How does a small helical protein get a grip on a surface made largely of loops? The site we faced offered an aromatic tryptophan, some aliphatic side chains, a histidine, a few charges and exposed backbone. A binder had to cover the greasy parts without leaving the polar ones short of partners. The target was a Nudix hydrolase domain-containing protein from the Parcubacteria group. Every structure and binding outcome you will hear about was predicted by computer, and none was measured.

Here is the target sequence: MDDKKLFRVIITAIVVKDKKYLVLQRAGWEKRWPLRWTVPGGKISTEDYTQRPKDAGEWWYNVLESTLRREVKEEAGIKIKNIRYVTSLADAPEDNYPTIVISCLSDWSGGKIKFDHSMVDFKWVNLKEAKKIDLIEGIYDELVMAEQVRQGKTIGEIKISKSRPKKHNKRNKIS

And here is the 75-residue starting binder: GRRRFSSPAEQMAAIDRQIEALRRSENPARLFELFLDYQRDMGVSDADIAAVREHLERTGDPREALRAYRRRLAQ

In silico complex, binder last:
């Protein structure tokens, strides 16, 4: 099997409370993105679901949802509900496994912020405030897309930001 | 589950990253305390944690306290 064609699968939850989104600051001792800001989430691994009986044949159902609830609880100490899809994004590195990220929006449903050791701070921000935060590349665009989902837009209606990186989906021209 | 440093090199690398993070931080005292909590949860002894705190108390310099800690680990 060609390892370069196997994806790491990451899921994230953009958590909204009172029209503001939760952002978390990564710990300074983390290898990747020390002190930069992100949203809750994590990598799916088989350890997350093989502890329970299979739901049908060889399959476990709802692995994204249960993993995300656990990751949000572990990283931020809170409960969420109404998990819904926002977008997906992927890279294609030359010398490493590609990553696919499934980005979701969810509603805060309880608990107070309490970090595990991967995070050191948090803020609840609207989009204007988020512009002033040192977010990992792509997170701001995901917040803009999540805002559209929160306002009732569905897949196909969501407009992708062109601020970072440039995508060649449309062109400015005089017609 | 409970995590531990896989090697002294991993522990020293985490200290190095935190020293740099403290330089960039608006609140290094808070980040210093969070780092010591992390070290404790990764299995570092209470005696070693106390020694790092004592160094900070003597010098008032959390980055130097971590550099001294790193030097002890390298011996």

The binder presented two helices to the site. From helix 1, Arg17, Gln18, Ala21 and Arg24 faced the target's stretch from Gly28 to Leu35. From helix 2, Arg30, Leu31, Leu34, Phe35, Tyr38 and Asp41 reached the target's Trp29, Leu35, His117 and Val120. A script chose the mutations, and each trial was built on, and compared with, the current lead, the best design up to that point.

In the first trial, the p.Leu31Asn and p.Leu34Met variant was predicted to bind the target better. Both positions lay on helix 2. The binder's Leu31 had rested against the target's Leu35 and Val120, whereas the polar asparagine only grazed these and Trp29. The flexible Met34 kept leucine's contact with target Val120, and the binder's Arg24 lost its hydrogen bond to the backbone of target Pro34. These contacts did not explain the gain, but both mutations went into the current lead.

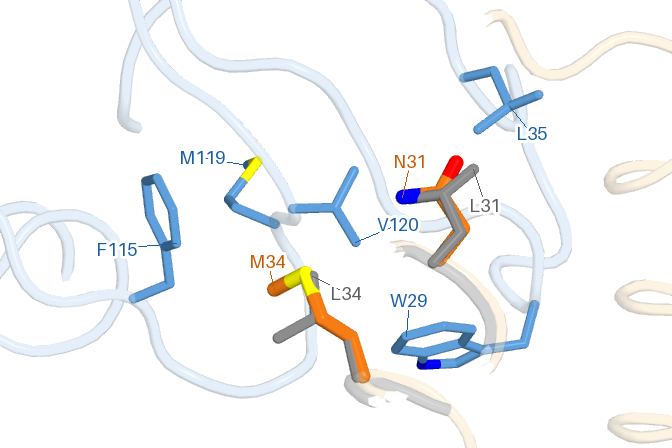
The binder's p.Leu34Met and p.Leu31Asn near target Trp29, Leu35, Phe115, Met119 and Val120, with old side chains gray, new ones orange and target residues blue. These views use one predicted model apiece and draw its polar contacts as dashes; a bond that most other predictions lack is treated as absent in the text.

Next, p.Arg17Ala with p.Ser25Glu appeared, in the prediction, to impair binding severely. The binder's Arg17 had hydrogen-bonded to the backbone of target Trp29 while lying along Trp29 and Lys31. Alanine could offer neither that reach nor a side-chain donor, a plausible cause, although glutamate also put a charge on the binder's loop near target Leu35. The variant could not be placed reliably on the target.

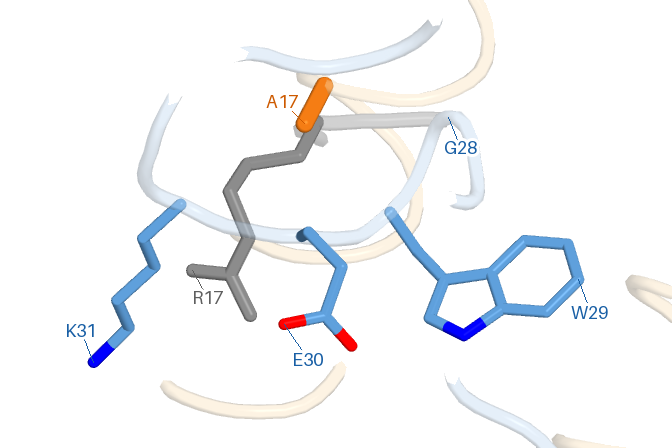
The binder's p.Arg17Ala beside target Gly28, Trp29, Glu30 and Lys31.

The pair p.Ile19Lys and p.Ala74Glu left the design a much weaker predicted binder. Neither position, on helices 1 and 4 respectively, touched the target consistently before or after. The binder's Arg24 even regained its bond to target Pro34, so the contacts offered no explanation. Perhaps replacing a hydrophobic isoleucine with a charge unsettled the binder's own fold.

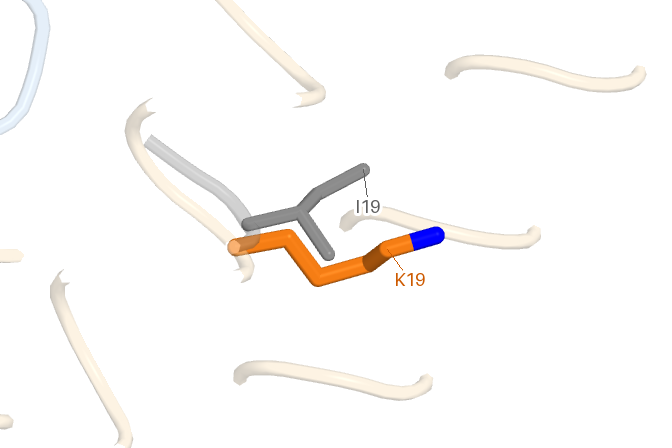
The binder's p.Ile19Lys, with no target residue near enough to draw.

Predicted affinity for the p.Ala21Gln and p.Arg30Lys variant fell sharply, and no dependable arrangement of the complex emerged. The binder's little Ala21 had fitted against target Gly28 and Leu35, where glutamine may have been too large. Its Arg30 had hydrogen-bonded to the backbone of target Val120, and lysine, though still positive, is shorter and lacks the guanidinium group. Either change could have been responsible.

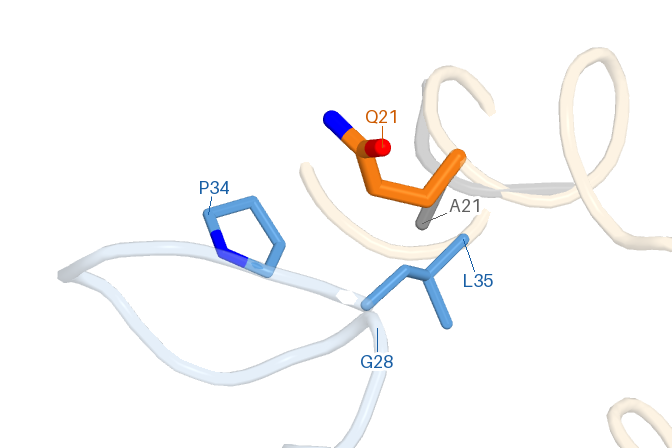
The binder's p.Ala21Gln beside target Gly28, Pro34 and Leu35.

After p.Arg17Lys and p.Gln18Asp, modelled binding deteriorated greatly. These neighbours on helix 1 had both leaned on the target's Trp29, with Arg17 also bonding to its backbone. Lysine may not have reproduced that geometry, and aspartate put a short, charged group where a neutral amide had met the ring. The variant's position was too uncertain to read new contacts.

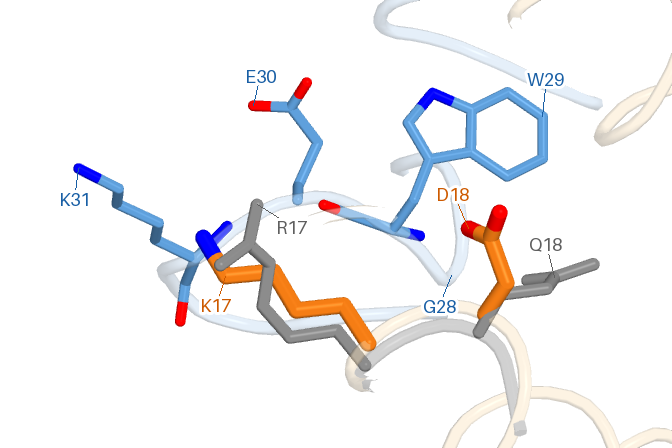
The binder's p.Arg17Lys and p.Gln18Asp, overlaid on the earlier design's pose, with target Gly28, Trp29, Glu30 and Lys31.

When p.Arg24Ile and p.Arg30Tyr were introduced into the current lead, predicted binding was weakened. The binder's Arg24 had only brushed target Pro34 and Leu35, and isoleucine made no lasting contact. Tyr30 kept the hydrogen bond to the backbone of target Val120 and added contact with Val120 and Asp121. So a preserved bond and extra touching were not enough. Possibly the lost positive charge mattered near that aspartate.

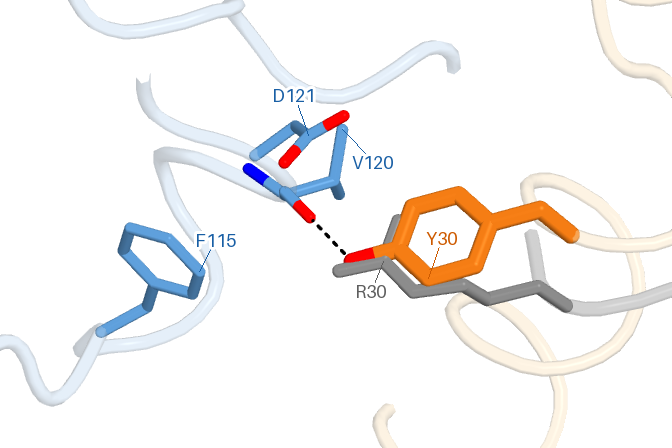
The binder's p.Arg30Tyr beside target Phe115, Val120 and Asp121.

The p.Arg30Glu and p.Tyr38Phe variant was computed to bind far worse, with no trustworthy placement on the target. Glutamate could not donate arginine's hydrogen bond to the backbone of target Val120, and might have been repelled by Asp121 next door. The binder's Tyr38, which had lain against target Trp29 and His117, lost only its hydroxyl, so the charge reversal seemed the likelier culprit.

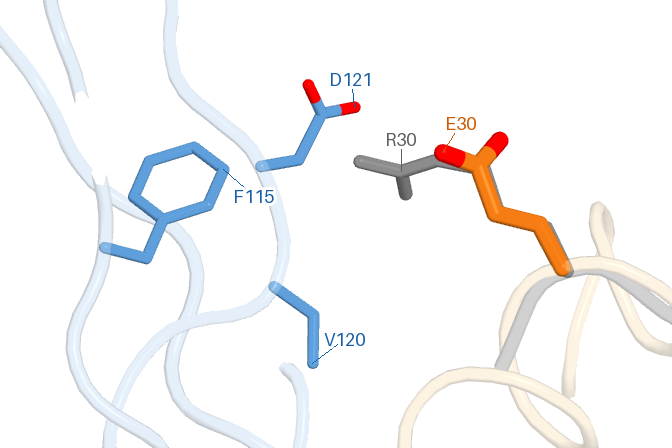
The binder's p.Arg30Glu, overlaid on the earlier design's pose, with target Phe115, Val120 and Asp121.

Together, p.Arg24Glu and p.Phe35Leu appeared to impair modelled binding badly, leaving the complex unresolved. The binder's Phe35 had pressed against target Trp29, and leucine kept the greasiness without the aromatic ring. Glutamate, meanwhile, reversed the charge at a position that skimmed the nonpolar Pro34 and Leu35 of the target. The trial could not separate these possible costs.

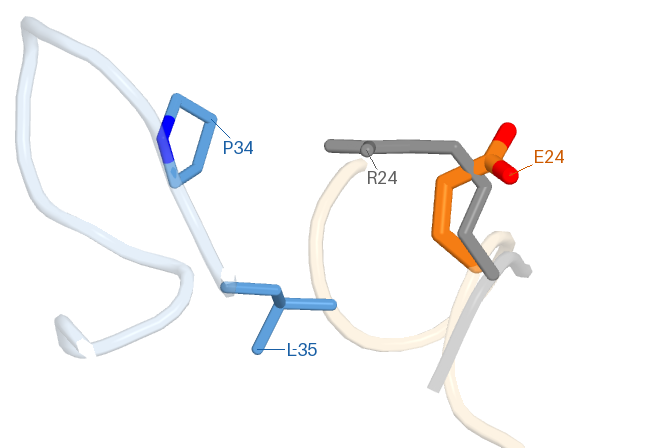
The binder's p.Arg24Glu, overlaid on the earlier design's pose, with target Pro34 and Leu35.

The combination of p.Arg30Asp and p.Phe35Trp left the design a far weaker binder by prediction, again without a credible docking. Aspartate was short, negative and unable to donate the bond to target Val120. Tryptophan kept an aromatic ring at the binder's position 35, but its bulk may have crowded target Trp29.

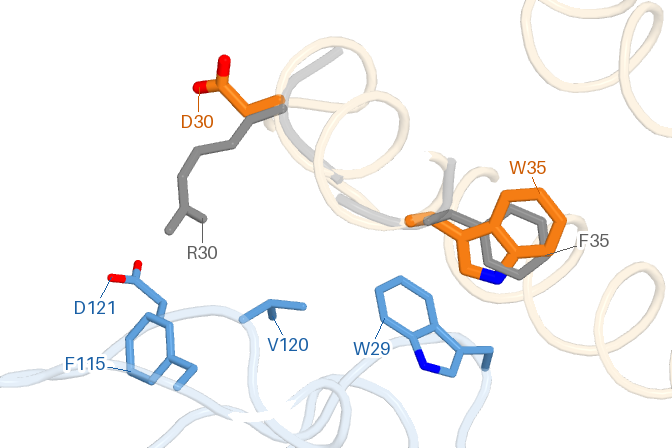
The binder's p.Arg30Asp and p.Phe35Trp, overlaid on the earlier design's pose, with target Trp29, Phe115, Val120 and Asp121.

Predicted affinity for the p.Arg17Lys and p.Phe35Tyr variant dropped steeply, and its contacts could not be established. Both original side chains had touched target Trp29, one from each helix. Lysine at 17 had now accompanied a large loss with two different partners, suggesting that charge alone could not stand in for arginine. Tyrosine's added hydroxyl may also have been unwelcome.

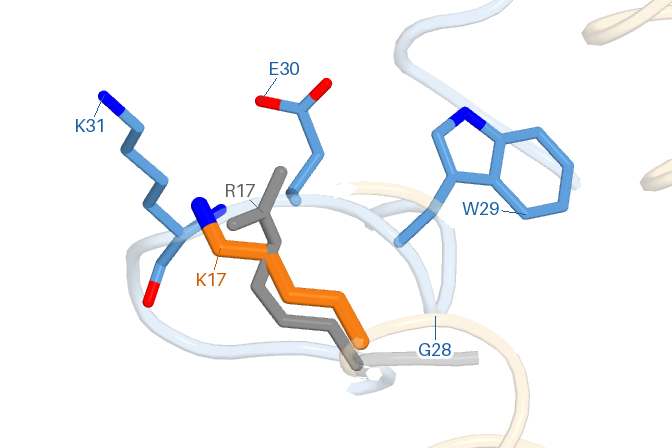
The binder's p.Arg17Lys, overlaid on the earlier design's pose, with target Gly28, Trp29, Glu30 and Lys31.

After p.Ala14Lys and p.Arg24Ile, predicted binding improved. On helix 1, Ala14 had scarcely reached target Trp29. Lysine lay against that residue and formed a salt bridge with target Glu30, a good match for a hydrocarbon chain with a positive tip. Ile24 now settled against target Leu35, which it had not done alongside Tyr30, so its contact seemed to depend on context. Both mutations joined the current lead, with the credit undivided.

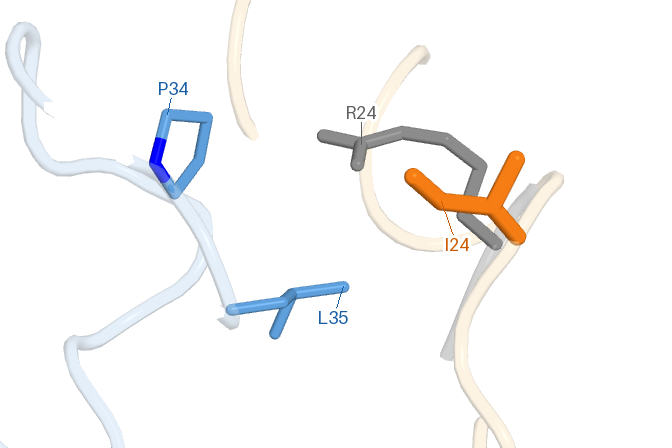
The binder's p.Arg24Ile beside target Pro34 and Leu35.

When p.Arg17His and p.Asn31Leu were put into this new lead, computed binding was greatly weakened. Yet His17 kept the backbone bond to target Trp29 and touched Trp29, Glu30 and Lys31. The restored Leu31 sat against target Leu35 and Val120, and the binder's Met34 gained contact with Trp29. Nothing there accounted for the loss, though a mostly neutral histidine might have complemented target Glu30 less well than arginine.

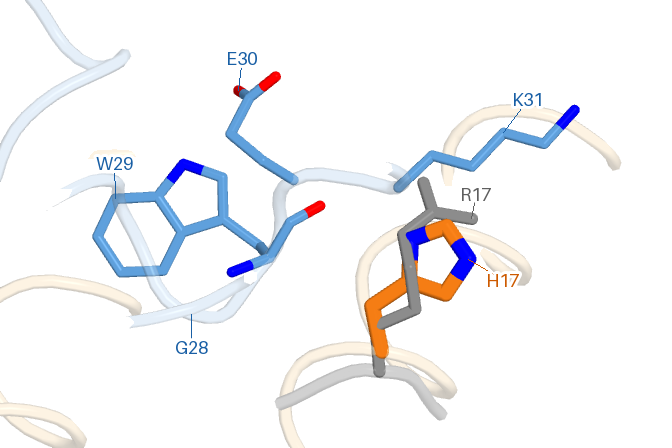
The binder's p.Arg17His beside target Gly28, Trp29, Glu30 and Lys31.

The p.Arg30Leu and p.Tyr38Gln variant was expected to bind much worse, and found no convincing position on the target. Leucine had no side-chain donor for the backbone of target Val120, and glutamine had no ring to lay against Trp29 and His117. Helix 2 had probably lost its hold in two places at once.

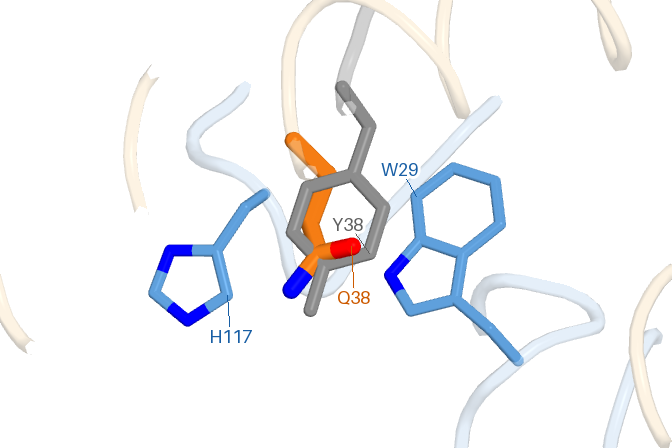
The binder's p.Tyr38Gln beside target Trp29 and His117.

Then p.Ile24Thr with p.Tyr38Pro appeared to impair predicted binding drastically, and the binding mode became uncertain. Threonine offered target Leu35 a smaller, more polar partner than isoleucine had. Proline removed the ring that had met target Trp29 and His117 and, lacking a backbone amide hydrogen, may well have distorted helix 2.

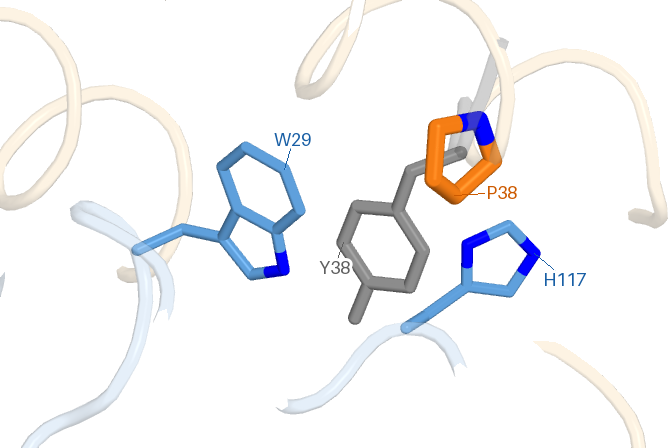
The binder's p.Tyr38Pro, overlaid on the earlier design's pose, with target Trp29 and His117.

The pair p.Pro8Leu and p.Tyr69Leu left the design a stronger predicted binder. Neither position, on helices 1 and 4 respectively, had a persistent target contact before or after, but the binder's Met34 now reached target Phe115. The effect was presumably indirect, perhaps through a change in how the helices sat together. Both leucines were carried into the current lead.

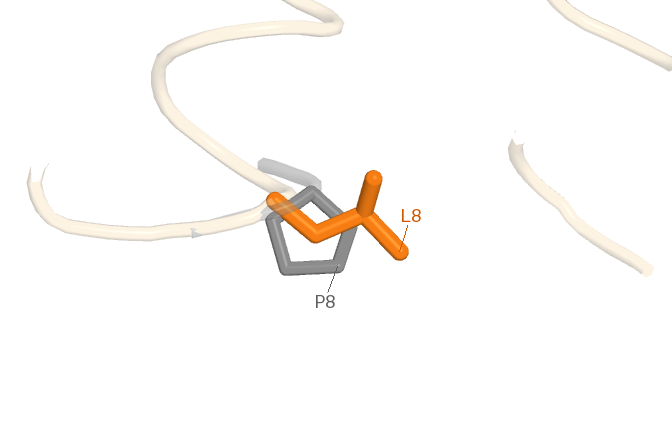
The binder's p.Pro8Leu, with no target residue near enough to draw.

Predicted affinity for the p.Lys14Met and p.Tyr38Phe variant went down. The binder's Met14 still touched target Trp29, but the salt bridge with Glu30 was gone. Phe38 kept tyrosine's contacts with target Trp29 and His117. The missing charge pair was the natural suspect, though the missing hydroxyl could not be cleared.

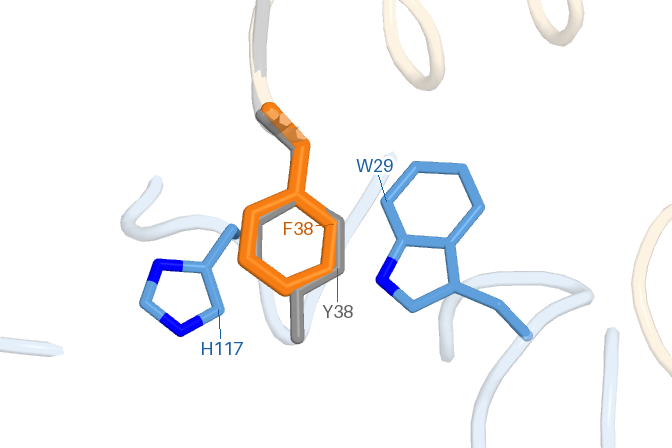
The binder's p.Tyr38Phe beside target Trp29 and His117.

After p.Gln18Met and p.Asn31Leu, modelled binding deteriorated. The binder's Met18 met target Trp29 as glutamine had, and Leu31 made firmer contact than asparagine with target Trp29, Leu35 and Val120. However, the binder's Met34 lost its contact with target Phe115. Leucine may have nudged helix 2 into a less favorable position, but it was never tested alone.

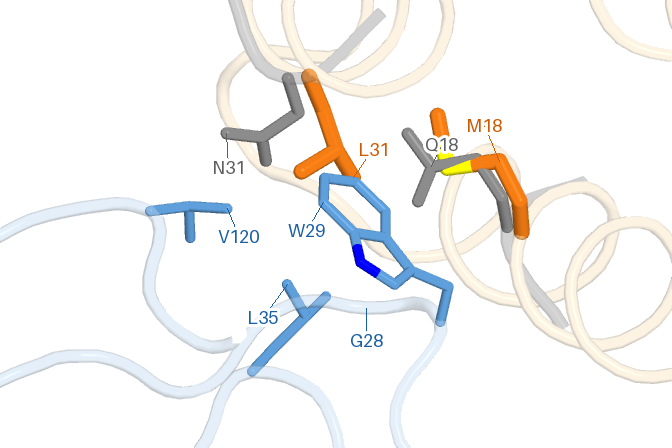
The binder's p.Asn31Leu and p.Gln18Met beside target Gly28, Trp29, Leu35 and Val120.

The best design overall was therefore the one from the fifteenth trial, carrying p.Pro8Leu, p.Ala14Lys, p.Arg24Ile, p.Leu31Asn, p.Leu34Met and p.Tyr69Leu. It was predicted to bind far better than the starting design, with a confidently modelled interface.

Here is its sequence: GRRRFSSLAEQMAKIDRQIEALRISENPARNFEMFLDYQRDMGVSDADIAAVREHLERTGDPREALRALRRRLAQ

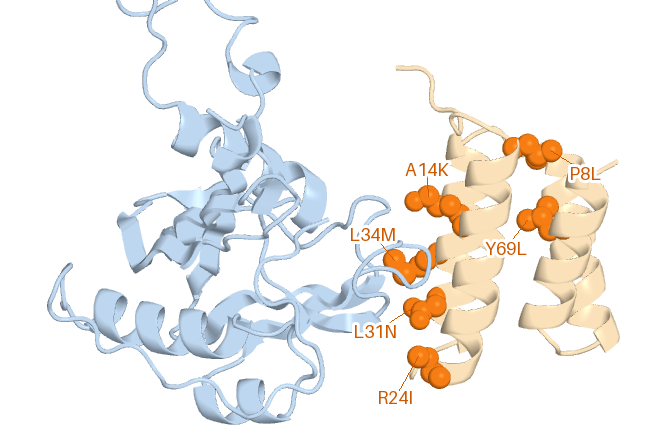
The whole final complex, with the target pale blue, the binder pale orange and side chains that differ from the start as orange spheres.

So what did this target want? The predictions favored surrounding its Trp29 with the binder's Lys14, Arg17, Gln18, Phe35 and Tyr38. That meant a long positive side chain at 14 to pair with target Glu30, arginine at 17 to bond to the backbone, a neutral amide at 18 and aromatic rings on helix 2. Beside target Leu35, they favored a small Ala21 and a hydrophobic Ile24. Across the site, Arg30 bonded to the backbone of target Val120, Met34 covered Phe115 and Val120, and Asp41, never varied, hydrogen-bonded to His117.

The predictions went against every variant that replaced the binder's Arg17, Arg30, Phe35 or Tyr38, even conservatively, and against those bringing acids to 18, 24 or 30, bulk to 21 or lysine to 19. They also preferred the designs with asparagine at 31, despite leucine's fuller contact, and with leucines at 8 and 69, away from the interface. Because mutations always came in pairs, each preference remained an inference. Taken together, they favored keeping the two arginines and the rings around Trp29, and matching the target's charge at the edge, over simply adding greasy contact.